# Designing a minibinder for a bacteriocin immunity protein

The target is a bacteriocin immunity protein from Lacticaseibacillus. Its site is a helical surface bordered by loops, which a 74-residue minibinder meets mainly through its own fourth helix.

Target sequence: MDISKKLSEQQQSVSDLIHELYNCLAQADDPKTKDIRESLMRAYQHIGQRDPVVVANKLANYLHFTGYNEKIKFTESELELITQISQIGQHAGLNGSYRAWYGDKSQF

Starting binder: SHEIVEKAVEKGLEYIDAGDDDGLEKLVEELVKSGLQDAFDELIDKLAREGRLNELWKLFRMAFNAHQKIEARQ

Co-folded model of the target and the binder:
Amino acid sequence: MDISKKLSEQQQSVSDLIHELYNCLAQADDPKTKDIRESLMRAYQHIGQRDPVVVANKLANYLHFTGYNEKIKFTESELELITQISQIGQHAGLNGSYRAWYGDKSQF
Amino acid sequence: SHEIVEKAVEKGLEYIDAGDDDGLEKLVEELVKSGLQDAFDELIDKLAREGRLNELWKLFRMAFNAHQKIEARQ
Repeated sequence: MDISKKLSEQQQSVSDLIHELYNCLAQADDPKTKDIRESLMRAYQHIGQRDPVVVANKLANYLHFTGYNEKIKFTESELELITQISQIGQHAGLNGSYRAWYGDKSQF
Repeated sequence: SHEIVEKAVEKGLEYIDAGDDDGLEKLVEELVKSGLQDAFDELIDKLAREGRLNELWKLFRMAFNAHQKIEARQ
């Protein structure tokens, strides 16, 4: 087993949710979700080097803000995935992200 | 009008300060349905200026959920 590629159980769970959400959005290929898809890809690529609960929290906040601000309609499947990411992030109790982080892809 | 926006912002802050999530959620649903973006913008601005980020994230989640409910009916 390649030790550099081993994900924790929680990293793997968040990675799977990111991957599934990315695939749903990429299949629809709506220009309104381009920035969201880029943010998901960055989070997916970096998850092995990040705290998965912090990533889930930042993604949920980003998705809630961007989805409302851009008036994006998500499918039921996409909403379910967003909710699962949010539940992981909220249960960790990580709060107090800087204002500049919501809507900012670079935080991923 | 200004009076409607000011009253909505004042009520929103009252719910937030009281921790009344049910009241805030109902207010947010009404604002999203009616399209009162100015009230949302002012609430966002006030929370952000005061560094009340937990309340800000809660507001975004409630607005997101309200928007999705409206879209699902269409």

All structures and binding effects here come from computer prediction, not laboratory measurement. Each mutant is built on and compared with the current lead, initially the starting binder. Residues are the binder's unless marked as the target's.

## F64L

Phe64, in helix 4, nestles among target His64, Gly67, Phe74, Leu79 and Ile82. Would F64L bind better or worse than the current lead?

Prediction: Far worse, with no reliable placement on the target. Leucine is probably too small for this largely hydrophobic pocket.

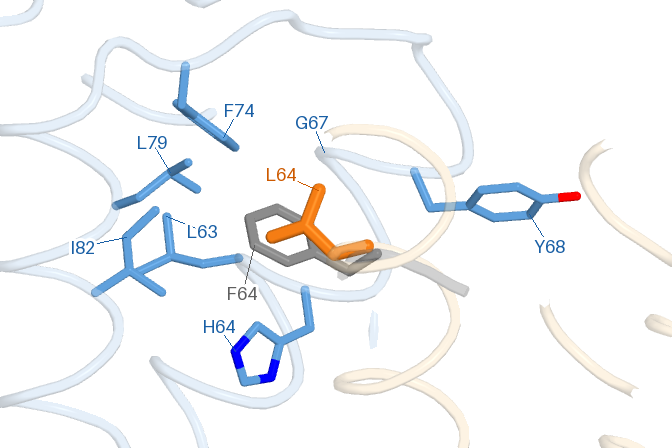
F64L near target His64 and Phe74, with the old side chain gray, the new one orange and target residues blue. Each close-up shows one of several predicted models, with close polar atoms joined by dashes; only those that persist from model to model count as bonds in the text.

## F60L

Phe60, in helix 4, rests against target Phe65 and Tyr102. Does F60L strengthen binding?

Prediction: No, binding gets weaker. Leucine keeps both partners, but binder Leu53 loses target Tyr98. A ring may fit these aromatic neighbours better.

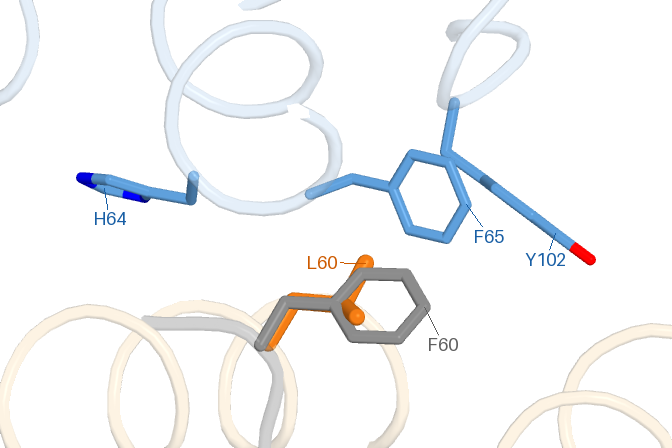
F60L beside target Phe65 and Tyr102.

## R61Y and Q68E

In helix 4, Arg61 touches target His64, while Gln68 touches target Leu79 and hydrogen-bonds to the backbone of target Ile72 and Phe74. How do R61Y and Q68E affect recognition?

Prediction: Recognition suffers greatly, and no convincing complex forms. Glutamate lacks glutamine's hydrogen-bond donor, though either replacement could be responsible.

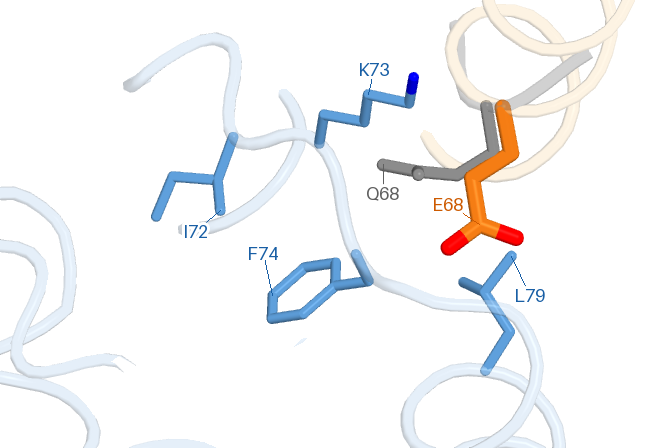
Q68E overlaid on the earlier pose, near target Ile72 and Phe74.

## Q37F and F60K

Gln37, in helix 3, hydrogen-bonds to target Tyr68, and Phe60 meets target Phe65 and Tyr102. What is expected of Q37F with F60K?

Prediction: Binding is likely much impaired, with placement uncertain. Losing the hydrogen bond and putting a charge among aromatic rings may both hurt.

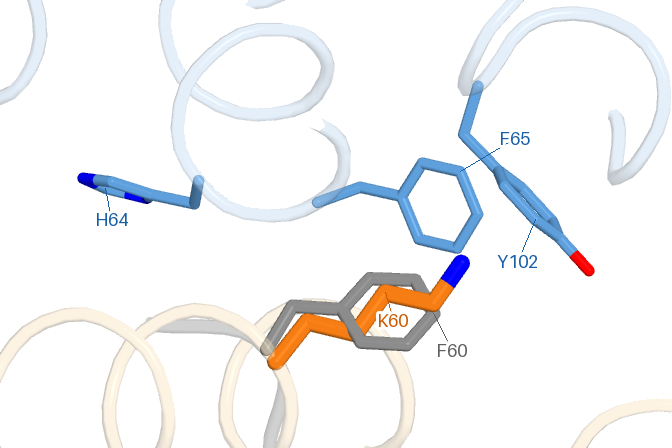
F60K overlaid on the earlier pose, near target Phe65 and Tyr102.

## L56N and R61H

In helix 4, Leu56 contacts target Tyr102, and Arg61 contacts target His64. Would L56N with R61H compromise the binder's hold?

Prediction: Yes, likely severely, leaving no dependable bound structure. Polar asparagine may suit the tyrosine ring poorly, and histidine lacks arginine's reach.

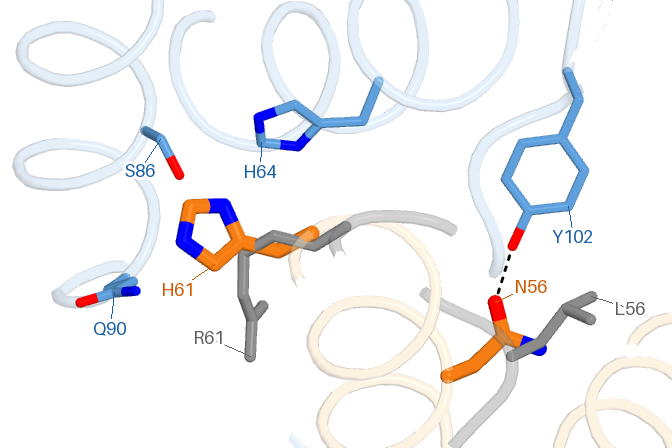
R61H and L56N near target His64 and Tyr102.

## F64Q and A66I

Phe64 fills the pocket by target Phe74, while Ala66, also in helix 4, has no lasting contact. Would a mutant with F64Q and A66I lose grip?

Prediction: Yes, its grip would loosen sharply, with no clear docking position. A polar amide in the hydrophobic pocket is the likelier cause.

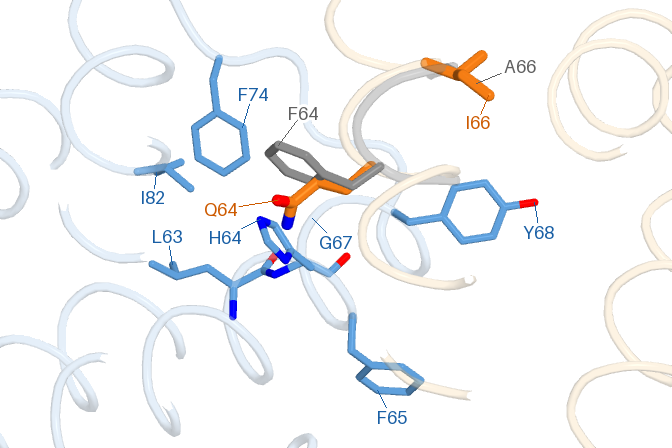
F64Q and A66I overlaid on the earlier pose, near target Tyr68 and Phe74.

## F40L and F64A

Phe40, in helix 3, grazes target Tyr68, and Phe64 occupies the pocket. Would F40L with F64A bind better or worse?

Prediction: Far worse, without a credible complex. Alanine presumably leaves the pocket empty, although F40L may contribute.

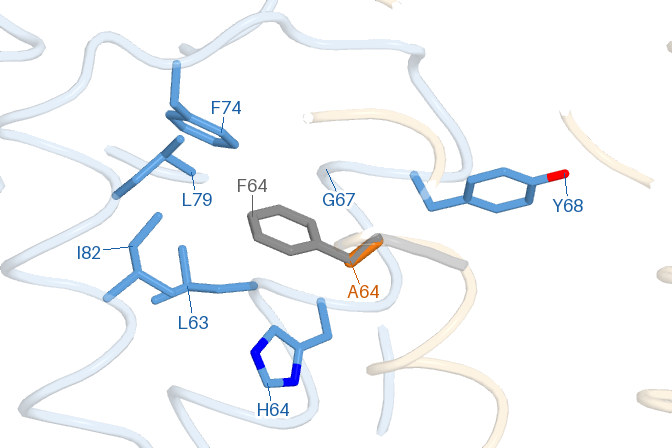
F64A overlaid on the earlier pose, near target Phe74 and Leu79.

## A48K and Q68S

Ala48, in helix 3, has no regular partner, whereas Gln68 bonds to the backbone of target Ile72 and Phe74. Do A48K and Q68S strengthen binding?

Prediction: No, it weakens. Ser68 keeps target Leu79 but loses both hydrogen bonds, probably because it is too short, and Lys48 finds no steady partner. Leu56 and Phe60 also lose target Tyr102, and Leu53 loses target Tyr98.

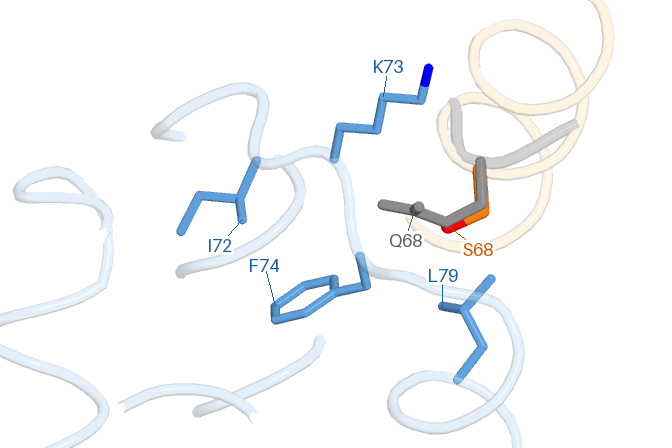
Q68S beside target Ile72, Phe74 and Leu79.

## F64V

Phe64 reaches target Phe74, Leu79 and Ile82 in the pocket. What does F64V do to recognition?

Prediction: Recognition suffers badly, and no trustworthy arrangement emerges. Valine is hydrophobic but probably too short, and it is less suited to helices.

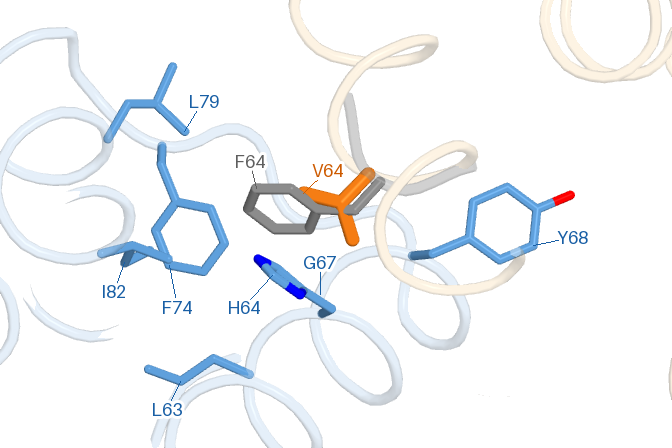
F64V overlaid on the earlier pose, near target Leu79 and Ile82.

## R61V and E71Y

Arg61 lies against target His64, and Glu71, late in helix 4, against target Lys73. What is the expected outcome of R61V with E71Y?

Prediction: Binding is likely greatly impaired, with the binder's position unresolved. Losing arginine's long side chain may matter, but the two effects cannot be separated.

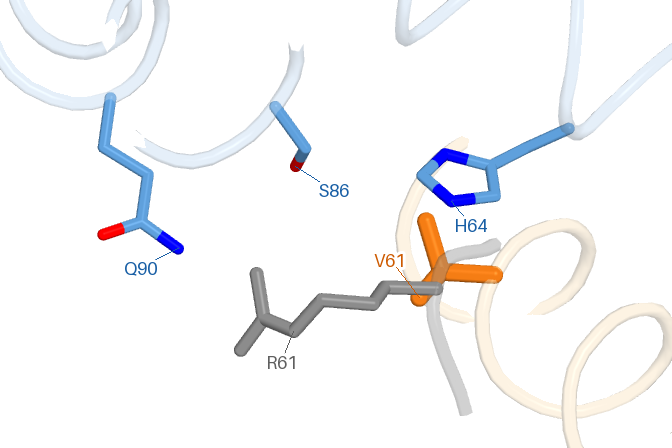
R61V near target His64 and Gln90.

## W57Y and H67I

In helix 4, Trp57 touches target Asn61. His67 touches target Tyr68 and Lys71 and hydrogen-bonds to the backbone of target Ile72. Would W57Y with H67I compromise the hold?

Prediction: Unlikely; the hold would probably tighten greatly, and this mutant becomes the current lead. Both positions keep their packing partners, the hydrogen bond disappears, and Leu53 trades target Tyr98 for target Asn95. These contacts do not explain so large a gain, and neither replacement can be credited alone.

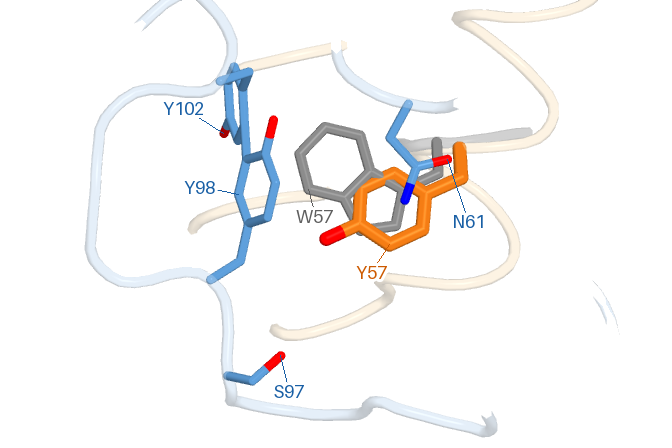
W57Y near target Asn61 and Tyr98.

## F40Y and A48L

Phe40 now rests on target Tyr68, while Ala48 still lacks a steady contact. Would a mutant with F40Y and A48L lose grip?

Prediction: Yes, its grip would loosen greatly, leaving no reliable placement. Extra bulk on helix 3 might disturb the binder's own packing.

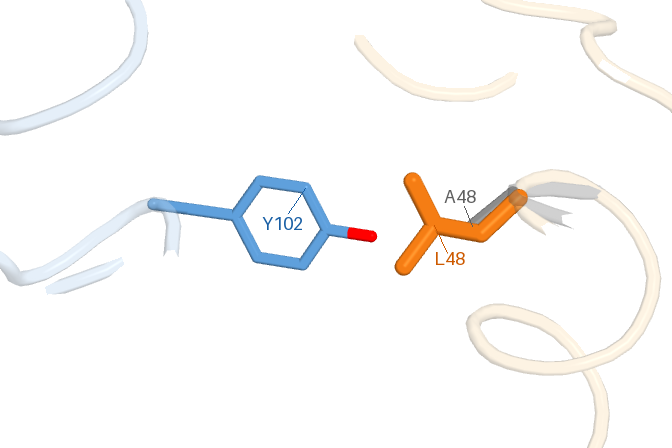
A48L overlaid on the earlier pose, near target Tyr102.

## F40W and F64Y

Phe40 contacts target Tyr68, and the pocket around Phe64 now includes target Leu63. Would F40W with F64Y bind better or worse?

Prediction: Far worse, with no convincing fit. The pocket may not accept a hydroxyl, or tryptophan may crowd position 40.

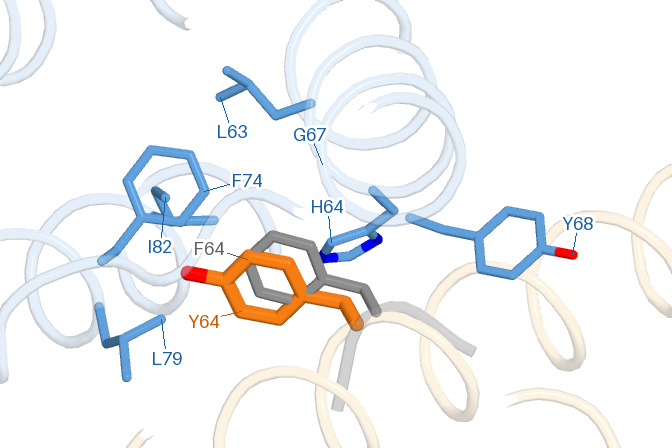
F64Y overlaid on the earlier pose, near target Leu63 and Phe74.

## L53N and E71I

Near opposite ends of helix 4, Leu53 touches target Asn95, and Glu71 now has no consistent partner. Do L53N and E71I strengthen binding?

Prediction: Yes, they strengthen it, and both join the current lead. Asn53 touches target Leu94, hydrogen-bonds to the backbone of target Leu94 and Tyr98, and bonds through its own backbone to target Asn95. Ile71 lies against target Lys71 and Lys73. Tyr57 gains hydrogen bonds to target Ser86, while Phe60 loses target His64.

An amide plausibly suits the loop's backbone, and isoleucine the lysines' hydrocarbon stems, though their separate shares are unknown.

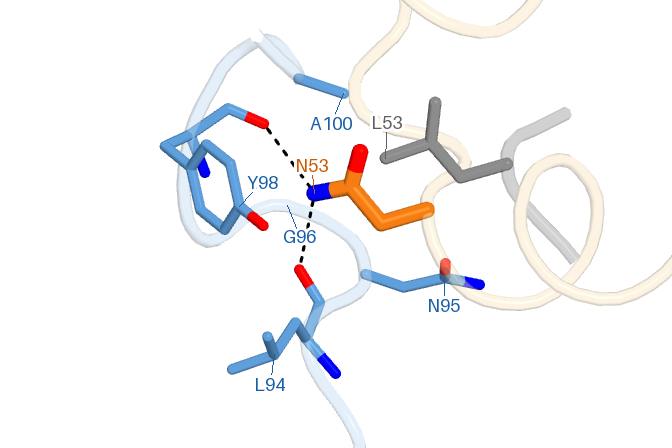
L53N beside target Leu94, Asn95 and Tyr98.

## G51H

Gly51, in a loop, shares a backbone-to-backbone hydrogen bond with target Gly96. How does G51H affect recognition?

Prediction: Recognition looks essentially the same, so the replacement is not kept. His51 retains the bond and leans on target Gly96 and Arg99, contacts perhaps too exposed to help.

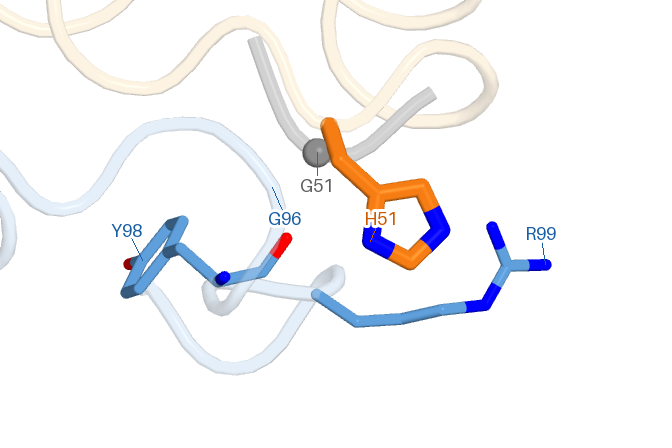
G51H beside target Gly96 and Arg99.

## D45N and N53S

Asp45, in helix 3, makes no lasting contact, while Asn53 bonds to target Leu94, Asn95 and Tyr98. What is expected of D45N with N53S?

Prediction: Binding is likely severely impaired, with no dependable complex. Serine may be unable to bridge the loop as asparagine does, although D45N could also matter.

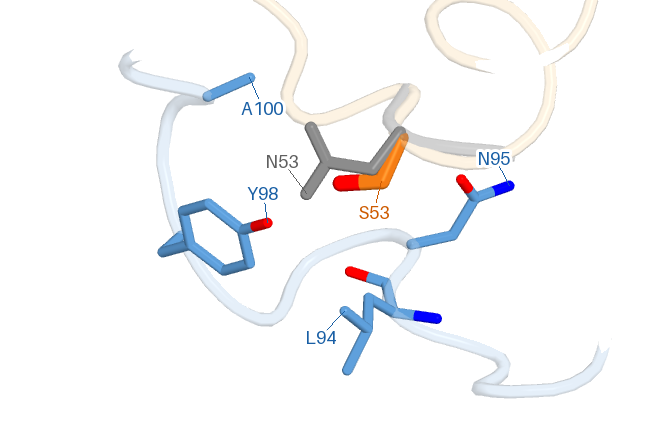
N53S overlaid on the earlier pose, near target Leu94 and Tyr98.

## F60N and R61A

Phe60 contacts target Asn61, Phe65 and Tyr102, and Arg61 meets target His64. Would F60N with R61A compromise the hold?

Prediction: Yes, likely drastically, with docking left uncertain. Shrinking both neighbours probably strips packing from the middle of the interface.

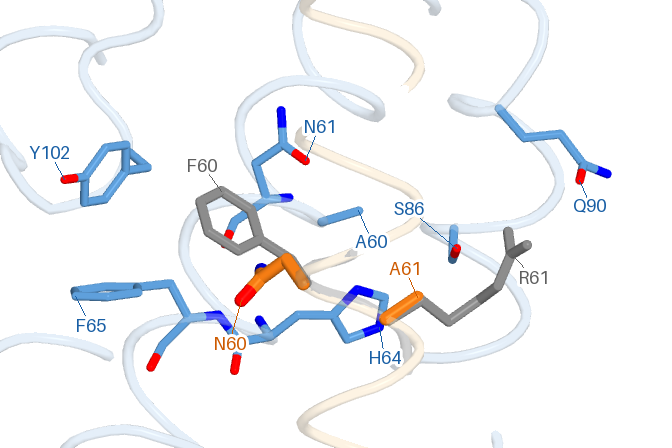
F60N and R61A overlaid on the earlier pose, near target His64, Phe65 and Tyr102.

## I67Y

Ile67 sits against target Tyr68 and Lys71. If the I67Y mutant were made, would it lose grip?

Prediction: No, its grip would tighten, making it the current lead. Tyr67 keeps both partners and hydrogen-bonds to the backbone of target Lys71, a combination that probably explains the gain. Gln37 also bonds to that lysine, and Phe60 regains target His64. Tyr57 picks up target Asn95 but loses target Asn57, Ala60 and the bond to the backbone of target Ser86.

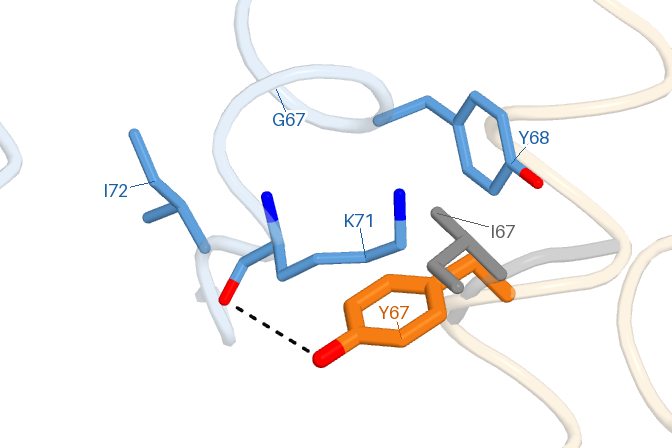
I67Y beside target Tyr68 and Lys71.

## V32L and R61I

Val32, in helix 2, touches target Tyr68, and Arg61 now spans target His64 and Gln90. Would V32L with R61I bind better or worse?

Prediction: Far worse. Leu32 keeps its partner, but Ile61 reaches only target His64. Gln37, Phe60 and Phe64 lose target Lys71, His64 and Ile82 respectively, suggesting that one or both replacements shift the binder.

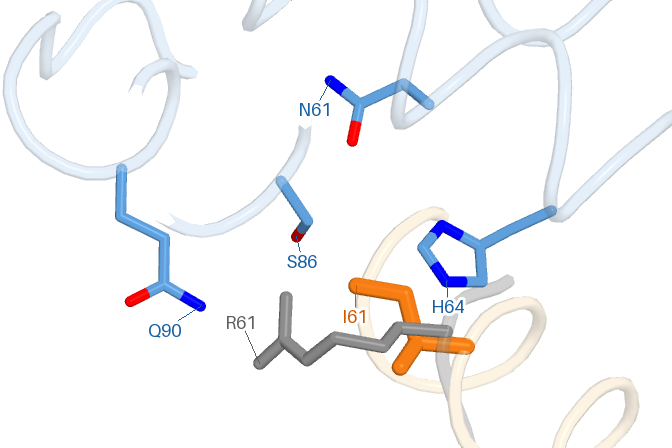
R61I near target His64 and Gln90.

## What does this target want from a binder?

The best design carries L53N, W57Y, H67Y and E71I. It is predicted to bind far better than the start, with a confidently modelled interface.

Final binder: SHEIVEKAVEKGLEYIDAGDDDGLEKLVEELVKSGLQDAFDELIDKLAREGRNNELYKLFRMAFNAYQKIIARQ

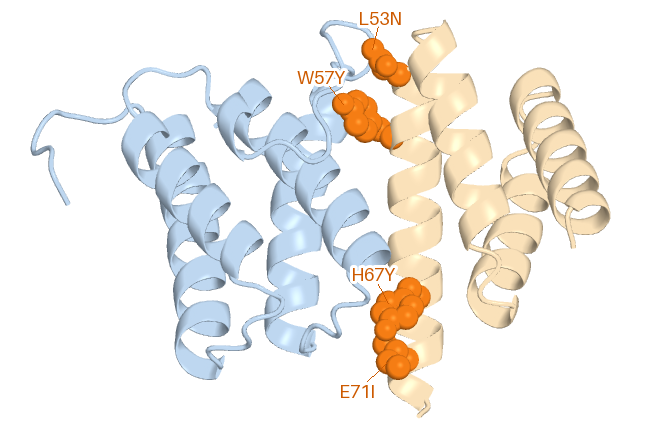
The final complex, with the target pale blue, the binder pale orange and side chains that differ from the start as orange spheres.

The predictions favor an aromatic centre on helix 4: Phe64 in the pocket lined by target Phe74, Leu79 and Ile82, and Phe60 against target Phe65 and Tyr102. At position 67 they prefer tyrosine, which both packs and hydrogen-bonds, to isoleucine. Single replacements support all three choices.

Paired replacements point less directly to the amides Asn53 and Gln68 for bonding to target loop backbones, the long Arg61 across target His64, the aromatic Tyr57, and the hydrophobic Leu56 and Ile71. Val32 and Phe40 add nonpolar contact with target Tyr68.

The predictions disfavor smaller or polar side chains at positions 60 and 64. With the caution that each accompanies another replacement, they also disfavor tyrosine at 64, serine at 53 or 68, glutamate at 68, and every tested substitute for Phe40 or Arg61.